Target, small ribosomal subunit protein uS8 from Blochmanniella pennsylvanica: MSMQDSIADMLTTIRNGQISKKEKVCTPSSAMKVAIVHVLVEEGFIQKYNIKDSIKPTLEVFLKYYQKRKPVIDIIKRISRPGLRIYKKRKELPQVMSGMGIIIISTSKGVITDNRARQLNVGGEIICYVS

Starting binder, a nanobody: EVQLVESGGGLVQPGRSLTLSCAASGFAVKDYMMGWYRQAPGKQRELVAAIIVVVTAFADSVKGRFTISRDNAKNSIYLQMNSLRPEDTALYYCAANDDSASDEFQYWGQGTQVTVSS

A model of the two together, with the target as the first chain:
């Protein structure tokens, strides 16, 4: 039986939604998911998000497209996972070519991009890669 | 047909180096989580190194001595093993995982033997 990864499920939901050209997708809300999607909005990969208050809070993610057809997100991939957690010190953060993509990192300073983590001189858990 | 074929194993003296290769067919290595595992006699199989997009990870026992790389044009991954020790003696497997929601690797090679002794 495979170990459940709700973050990977959200990322797959976003990816599939873009392939289907959906305006929005929904996933059960959690603090970590909201933090990740917030970074995606700030970095211009996602249009916006809403949290629907209910017994089971739902995170709505509004997808972003070039010219209403081509997804802004090209690659979105889970890195650290329950069976293999991947942590990197500030100096070990991978080099991503400027303008090619971002790495989202869970740090003591919050969920932030690799560039922001370098500015704050922190490392953390490598959550996902987005380009 | 998905296949992983390891090569480059052999008998080496302590302190020396080896490079293992894993040639993949049936899928693109850039699209998968790729890893090297090893299993010594009487021990459980353990992760040695993994590469996912631009991120690499290593077992603590090999950090600073081993590196992992990927060549997308040759659809291959490599394990560079430096400063080899007798405890690195094991059968080394290349593995691939296409499901980021699962810890299980779906595809495995036959293994290549690395023996480190005087």
């Amino acid at each position: 039986m495979s170990m459940q990864d709700s973050i990977a499920d959200m990322l797959t939901t976003i990816r599939n939604g873009q392939i289907s050209k959906k305006e929005k997708v929904c996933t059960p809300s959690s603090a970590m998911k909201v933090a990740i999607v917030h970074v995606l909005v700030e970095e211009g990969f996602i249009q916006k998000y809403n949290i629907k208050d209910s017994i089971k809070p739902t995170l709505e993610v509004f997808l972003k497209y070039y010219q209403k057809r081509k997804p802004v997100i090209d690659i979105i991939k889970r890195i650290s996972r329950p069976g293999l957690r991947i942590y990197k010190k500030r100096k070990e953060l991978p080099q991503v070519m400027s303008g090619m993509g971002i790495i989202i990192i869970s740090t003591s300073k919050g969920v932030i991009t690799d560039n922001r983590a370098r500015q704050l001189n922190v490392g953390g858990e490598i959550i996902c890669y987005v380009s | 047909e998905v296949q992983l074929v390891e090569s480059g194993g052999g008998l080496v003296q302590p302190g020396r180096s080896l490079t293992l290769s894993c040639a993949a067919s049936g899928f693109a290595v850039k699209d998968y989580m790729m890893g090297w595992y090893r299993q010594a006699p009487g021990k459980q199989r353990e992760l040695v190194a993994a590469i996912i997009v631009v991120v690499t990870a290593f077992a603590d026992s090999v950090k600073g001595r081993f590196t992992i790389s990927r060549d997308n044009a040759k659809n291959s991954i490599y394990l560079q093993m430096n400063s080899l020790r007798p405890e690195d003696t094991a059968l080394y497997y290349c593995a691939a995982n296409d499901d980021s929601a699962s810890d299980e690797f779906q595809y495995w090679g036959q293994g290549t033997q690395v023996t480190v002794s005087s």

The site on uS8 combines a hydrophobic patch (I79, L84, I86, P94, V96, I103, I126, Y129) with basic residues (R15, K77, R78, R81) and the N-terminal region. Numbering is sequential along each chain and follows no antibody scheme. Every structure and outcome here is computed, with no binding measured.

Round 1 makes the replacement V54M in CDR2, where the valine only grazes target P94, V96, I103 and Y129. The variant outperforms the start in silico and becomes the current lead. Methionine settles against target P94, V96 and Y129, probably because its longer, flexible side chain spans a gap that valine leaves open.

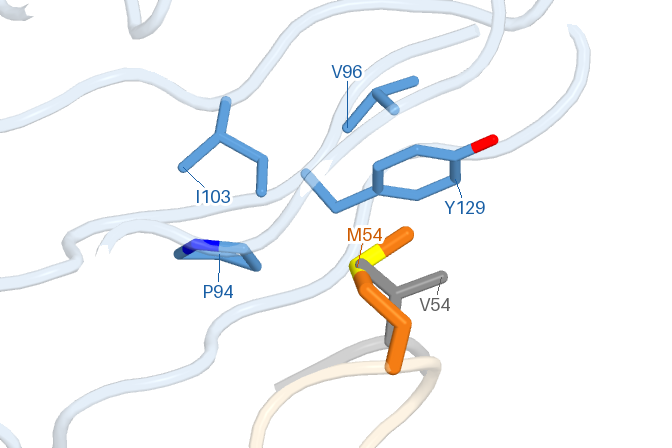
V54M beside target P94, V96, I103 and Y129, with the old side chain gray, the new one orange and target residues blue. In every panel, a dashed line is a polar contact in that particular model; some don't hold up in repeat predictions, and the text doesn't count them.

Round 2 tries V55L next door, at a valine resting on target I79, I86 and P94. This is predicted to destabilize the complex greatly, and V55 stays. Leucine keeps target I79 and P94 but trades I86 for I126. Both side chains are hydrophobic, so size or branching is the likely problem.

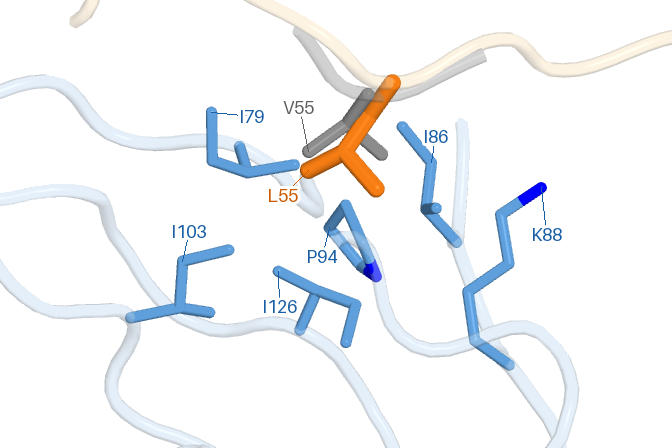
V55L among target I79, I86, P94 and I126.

In round 3, I52E replaces a CDR2 isoleucine that lies against target I79. The variant underperforms the current lead by a wide margin in silico and is dropped. It cannot be placed reliably on the target. A plausible cause is the cost of burying a carboxylate against a hydrophobic side chain, even with basic residues nearby.

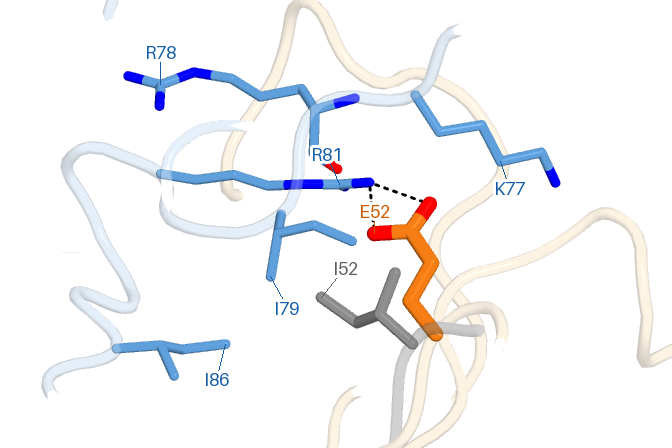
I52E near target K77, I79, R81 and I86.

Round 4 tests I52V at the same contact with target I79. Predicted stability is essentially unchanged, so the lead keeps isoleucine. Valine touches target K77 and I79, while binder D99 gains a salt bridge to target R15 and binder D103 a hydrogen bond to the backbone of target M3. A smaller hydrophobic residue seems sufficient here.

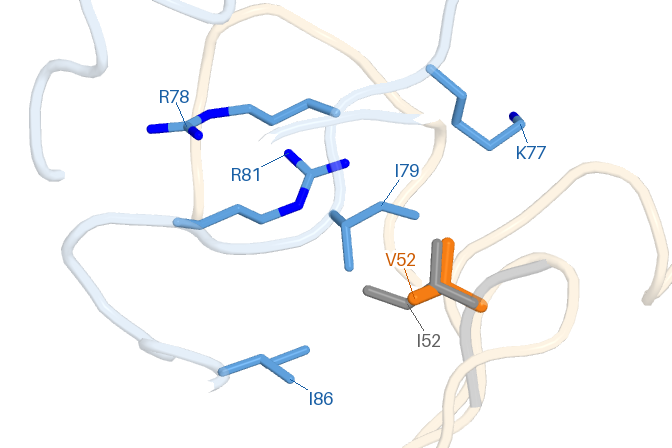
I52V near target K77, I79, R81 and I86.

Round 5 moves to CDR3 with E104D, at a glutamate with no lasting target contact. The variant ties with the current lead in silico and is not kept. Aspartate finds no partner either, which may explain the tie, although binder D99 again pairs with target R15.

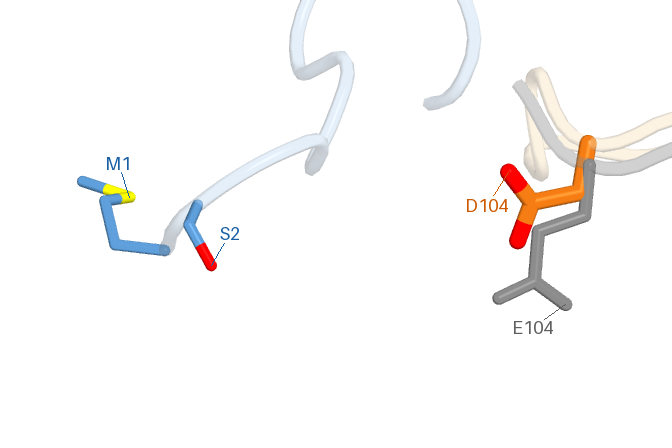
E104D with target M1 and S2.

Round 6 combines I52T, T56L and S100A. Binder I52 leans on target I79, T56 has a backbone hydrogen bond with target K88, and S100 has no consistent partner. Together the replacements are predicted to destabilize the complex severely, and all are discarded. No dependable bound arrangement emerges. A polar residue at position 52 is a suspect, given I52E, but the three effects cannot be separated.

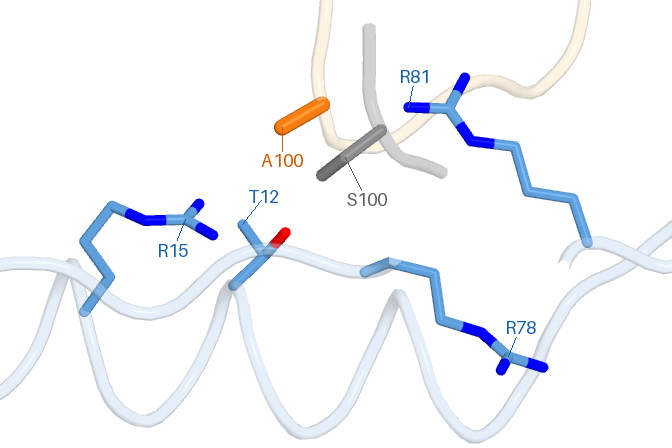
S100A, overlaid on the current lead's pose, near target T12, R15, R78 and R81.

Round 7 changes that unengaged CDR3 serine alone, as S100G. Computed stability holds level, and serine stays. Glycine only brushes target A8 and R81, suggesting that the serine side chain contributes little.

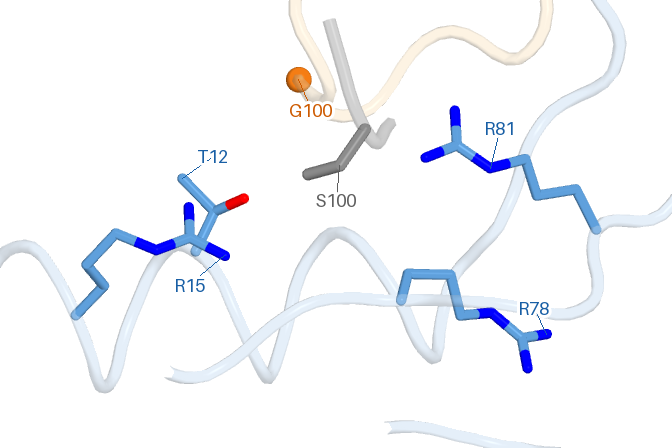
S100G near target T12, R15, R78 and R81.

Round 8 brings together K30R, M33R and M54V. In CDR1, K30 skims target K77 and M33 rests on target R81 and L84; in CDR2, M54 covers target P94, V96 and Y129. The set performs on a par with the current lead in silico and is not adopted. Binder R30 has no stable contact, R33 hydrogen bonds to the backbones of target R78 and I79, and V54 retains only target Y129. Since valine at 54 is the poorer choice in round 1, something else in the set may be compensating.

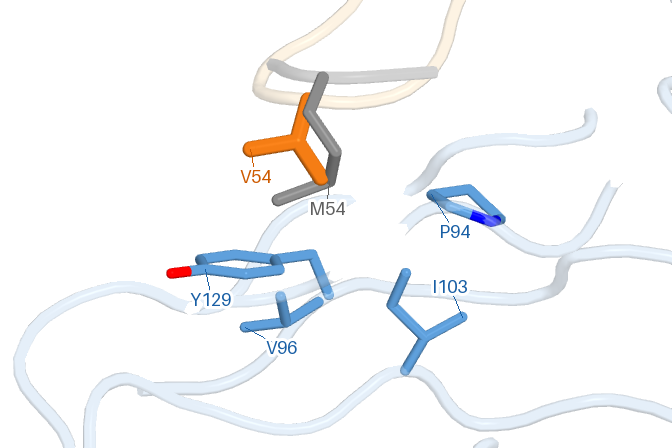
M54V beside target P94, V96, I103 and Y129.

Round 9 introduces A101M, at a CDR3 alanine with no persistent contact in the current lead. The replacement is predicted neither to stabilize nor to destabilize the complex, and alanine remains. Methionine reaches target T12, but contact with this small polar residue apparently adds little.

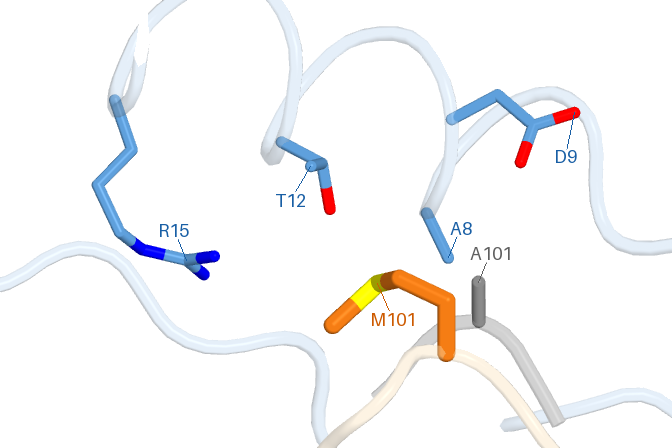
A101M beside target A8, D9, T12 and R15.

Round 10 takes M33R alone, replacing the methionine that lies on target R81 and L84. In silico it outperforms the current lead, which now carries V54M and M33R. Arginine hydrogen bonds to the backbones of target R78 and I79 and lies along target R81, which also gains a backbone hydrogen bond with binder S100. These bonds seem to outweigh the repulsion between the two arginines. The result fits a gain and a loss cancelling in round 8.

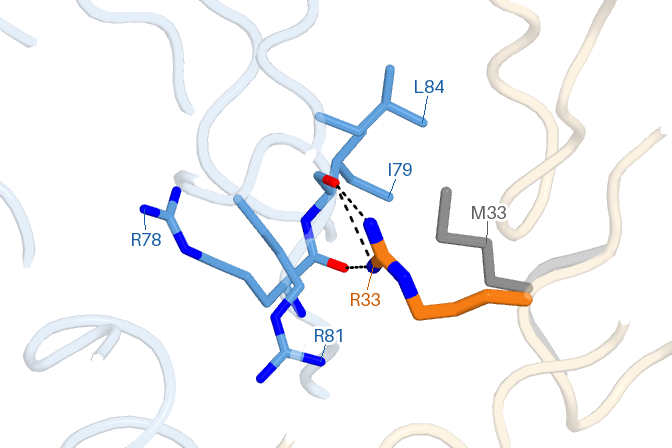
M33R among target R78, I79, R81 and L84.

Round 11 makes D31Y in CDR1, where the aspartate has a backbone hydrogen bond with target K77. The variant underperforms in silico, so D31 is retained. Tyrosine preserves that bond, but binder V53 loses contact with target I79. Removing a negative charge beside the target lysine may also contribute.

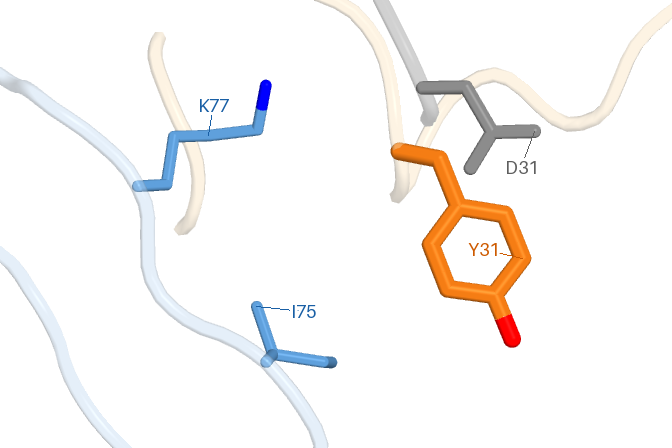
D31Y near target I75 and K77.

Round 12 tests F58Y, at a CDR2 residue that does not steadily engage the target. The prediction hardly moves, and the lead stands. Tyrosine is equally unengaged, so its added hydroxyl presumably has nothing to offer the interface.

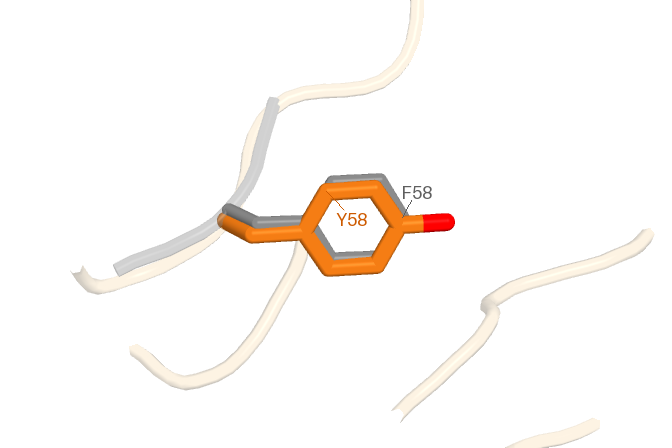
F58Y, with no target residue close enough to draw.

In round 13, S102Y enlarges a CDR3 serine in faint contact with target R81. The variant matches the current lead in silico and is set aside. The ring makes only glancing contact with target M1, M3, Q4 and R81, probably burying too little surface to matter. Binder D99 pairs with target R15 once more, without a net gain.

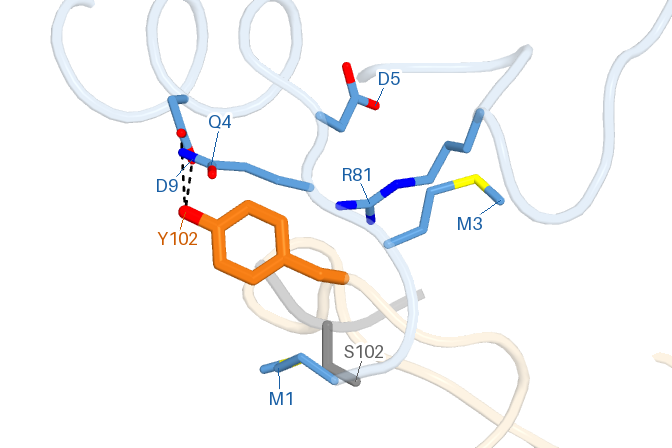
S102Y near target M1, M3, Q4 and R81.

Round 14 combines I52V, A57K and N97G. Beforehand, binder I52 touches target I79, A57 sits on target I86, and N97 just reaches target R81. The combination is predicted to stabilize the complex and becomes the current lead. Binder V52 now meets target I79 and I86, and G97 has no regular partner. Binder K57 stretches across target L84 and I86 and hydrogen bonds to the backbone of target R85, a role suited to lysine's long carbon chain and polar tip.

Elsewhere, binder D31 exchanges its backbone bond to target K77 for a salt bridge, binder D99 gains bonds to target T12 and R15, and binder R33 loses its bonds to the target backbone. Lysine is an appealing explanation, given the neutral I52V in round 4, but no variant isolates it.

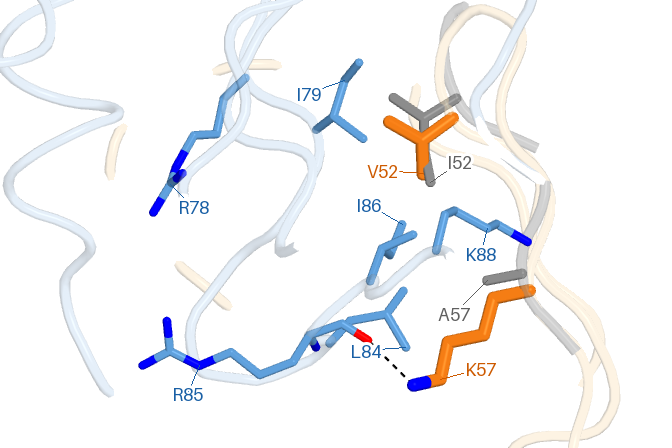
A57K and I52V beside target I79, L84, R85 and I86.

Round 15 makes D99T in CDR3. The aspartate forms salt bridges with target R15 and R81, lies against target K77, and has backbone-mediated hydrogen bonds with target T12 and R78. A large destabilization is predicted, and the replacement is rejected. Threonine keeps only a light touch on target R81, and binder S100 and A101 lose their holds on target R81, D5 and D9. Binder E104 picks up a salt bridge with target R81, which does not compensate. The carboxylate at 99 probably anchors the loop.

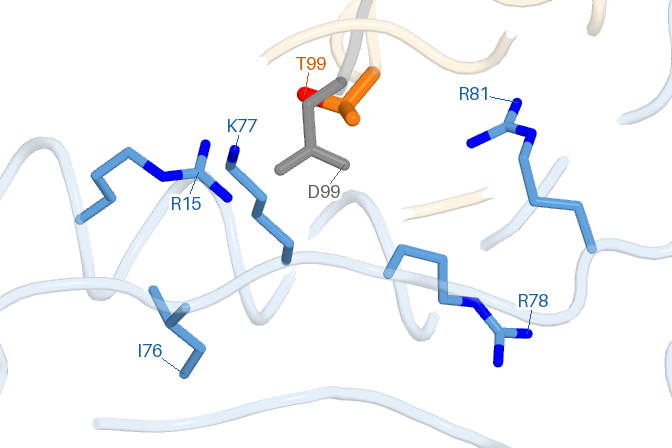
D99T among target R15, K77, R78 and R81.

Round 16 applies D99G to the same aspartate between target R15 and R81. This variant underperforms heavily in silico, leaving the lead unchanged. Glycine makes a backbone hydrogen bond with target R81, but the nanobody shifts, parting binder L47 from target L84 and binder M54 from target P94. Binder R33 regains its backbone bonds and E104 pairs with target R81, without rescuing the design. Both replacements at 99 remove the negative charge, the likely shared cause.

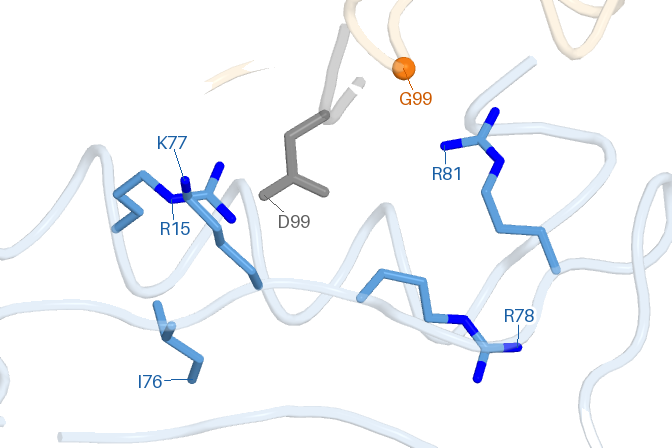
D99G among target R15, K77, R78 and R81.

The best design is the round 14 lead, carrying M33R, I52V, V54M, A57K and N97G. It far outperforms the start in silico, and its interface is predicted with confidence.

Its sequence: EVQLVESGGGLVQPGRSLTLSCAASGFAVKDYRMGWYRQAPGKQRELVAAIVVMVTKFADSVKGRFTISRDNAKNSIYLQMNSLRPEDTALYYCAAGDDSASDEFQYWGQGTQVTVSS

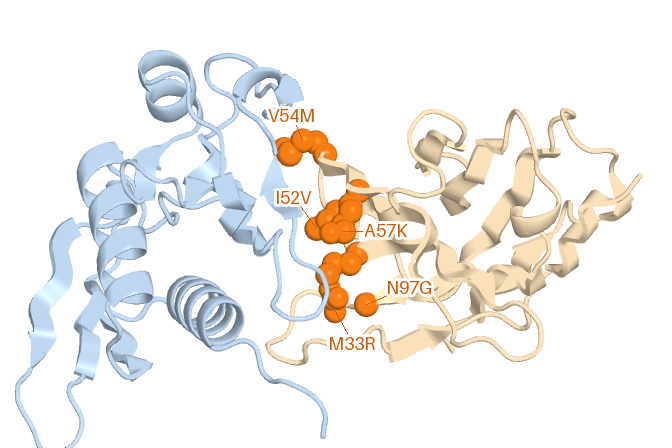
The whole final complex, target pale blue and binder pale orange, with side chains that differ from the start as orange spheres.

Against this target, the predictions favor a hydrophobic CDR2 fitted closely to the patch around target I79, I86, P94 and Y129. On the binder that means valine or isoleucine at 52, the longer methionine at 54, and valine rather than leucine at 55. Lysine at 57 and glycine at 97 are supported only as a set with V52.

For the basic part of the site, they favor binder D99 between target R15 and R81, binder D31 beside target K77, and arginine at binder position 33 despite the like charge nearby. The changes to avoid are putting glutamate at 52, stripping the charge from 99 and placing tyrosine at 31. The single replacements tried at binder positions 58, 100, 101, 102 and 104 leave predicted stability about where it is.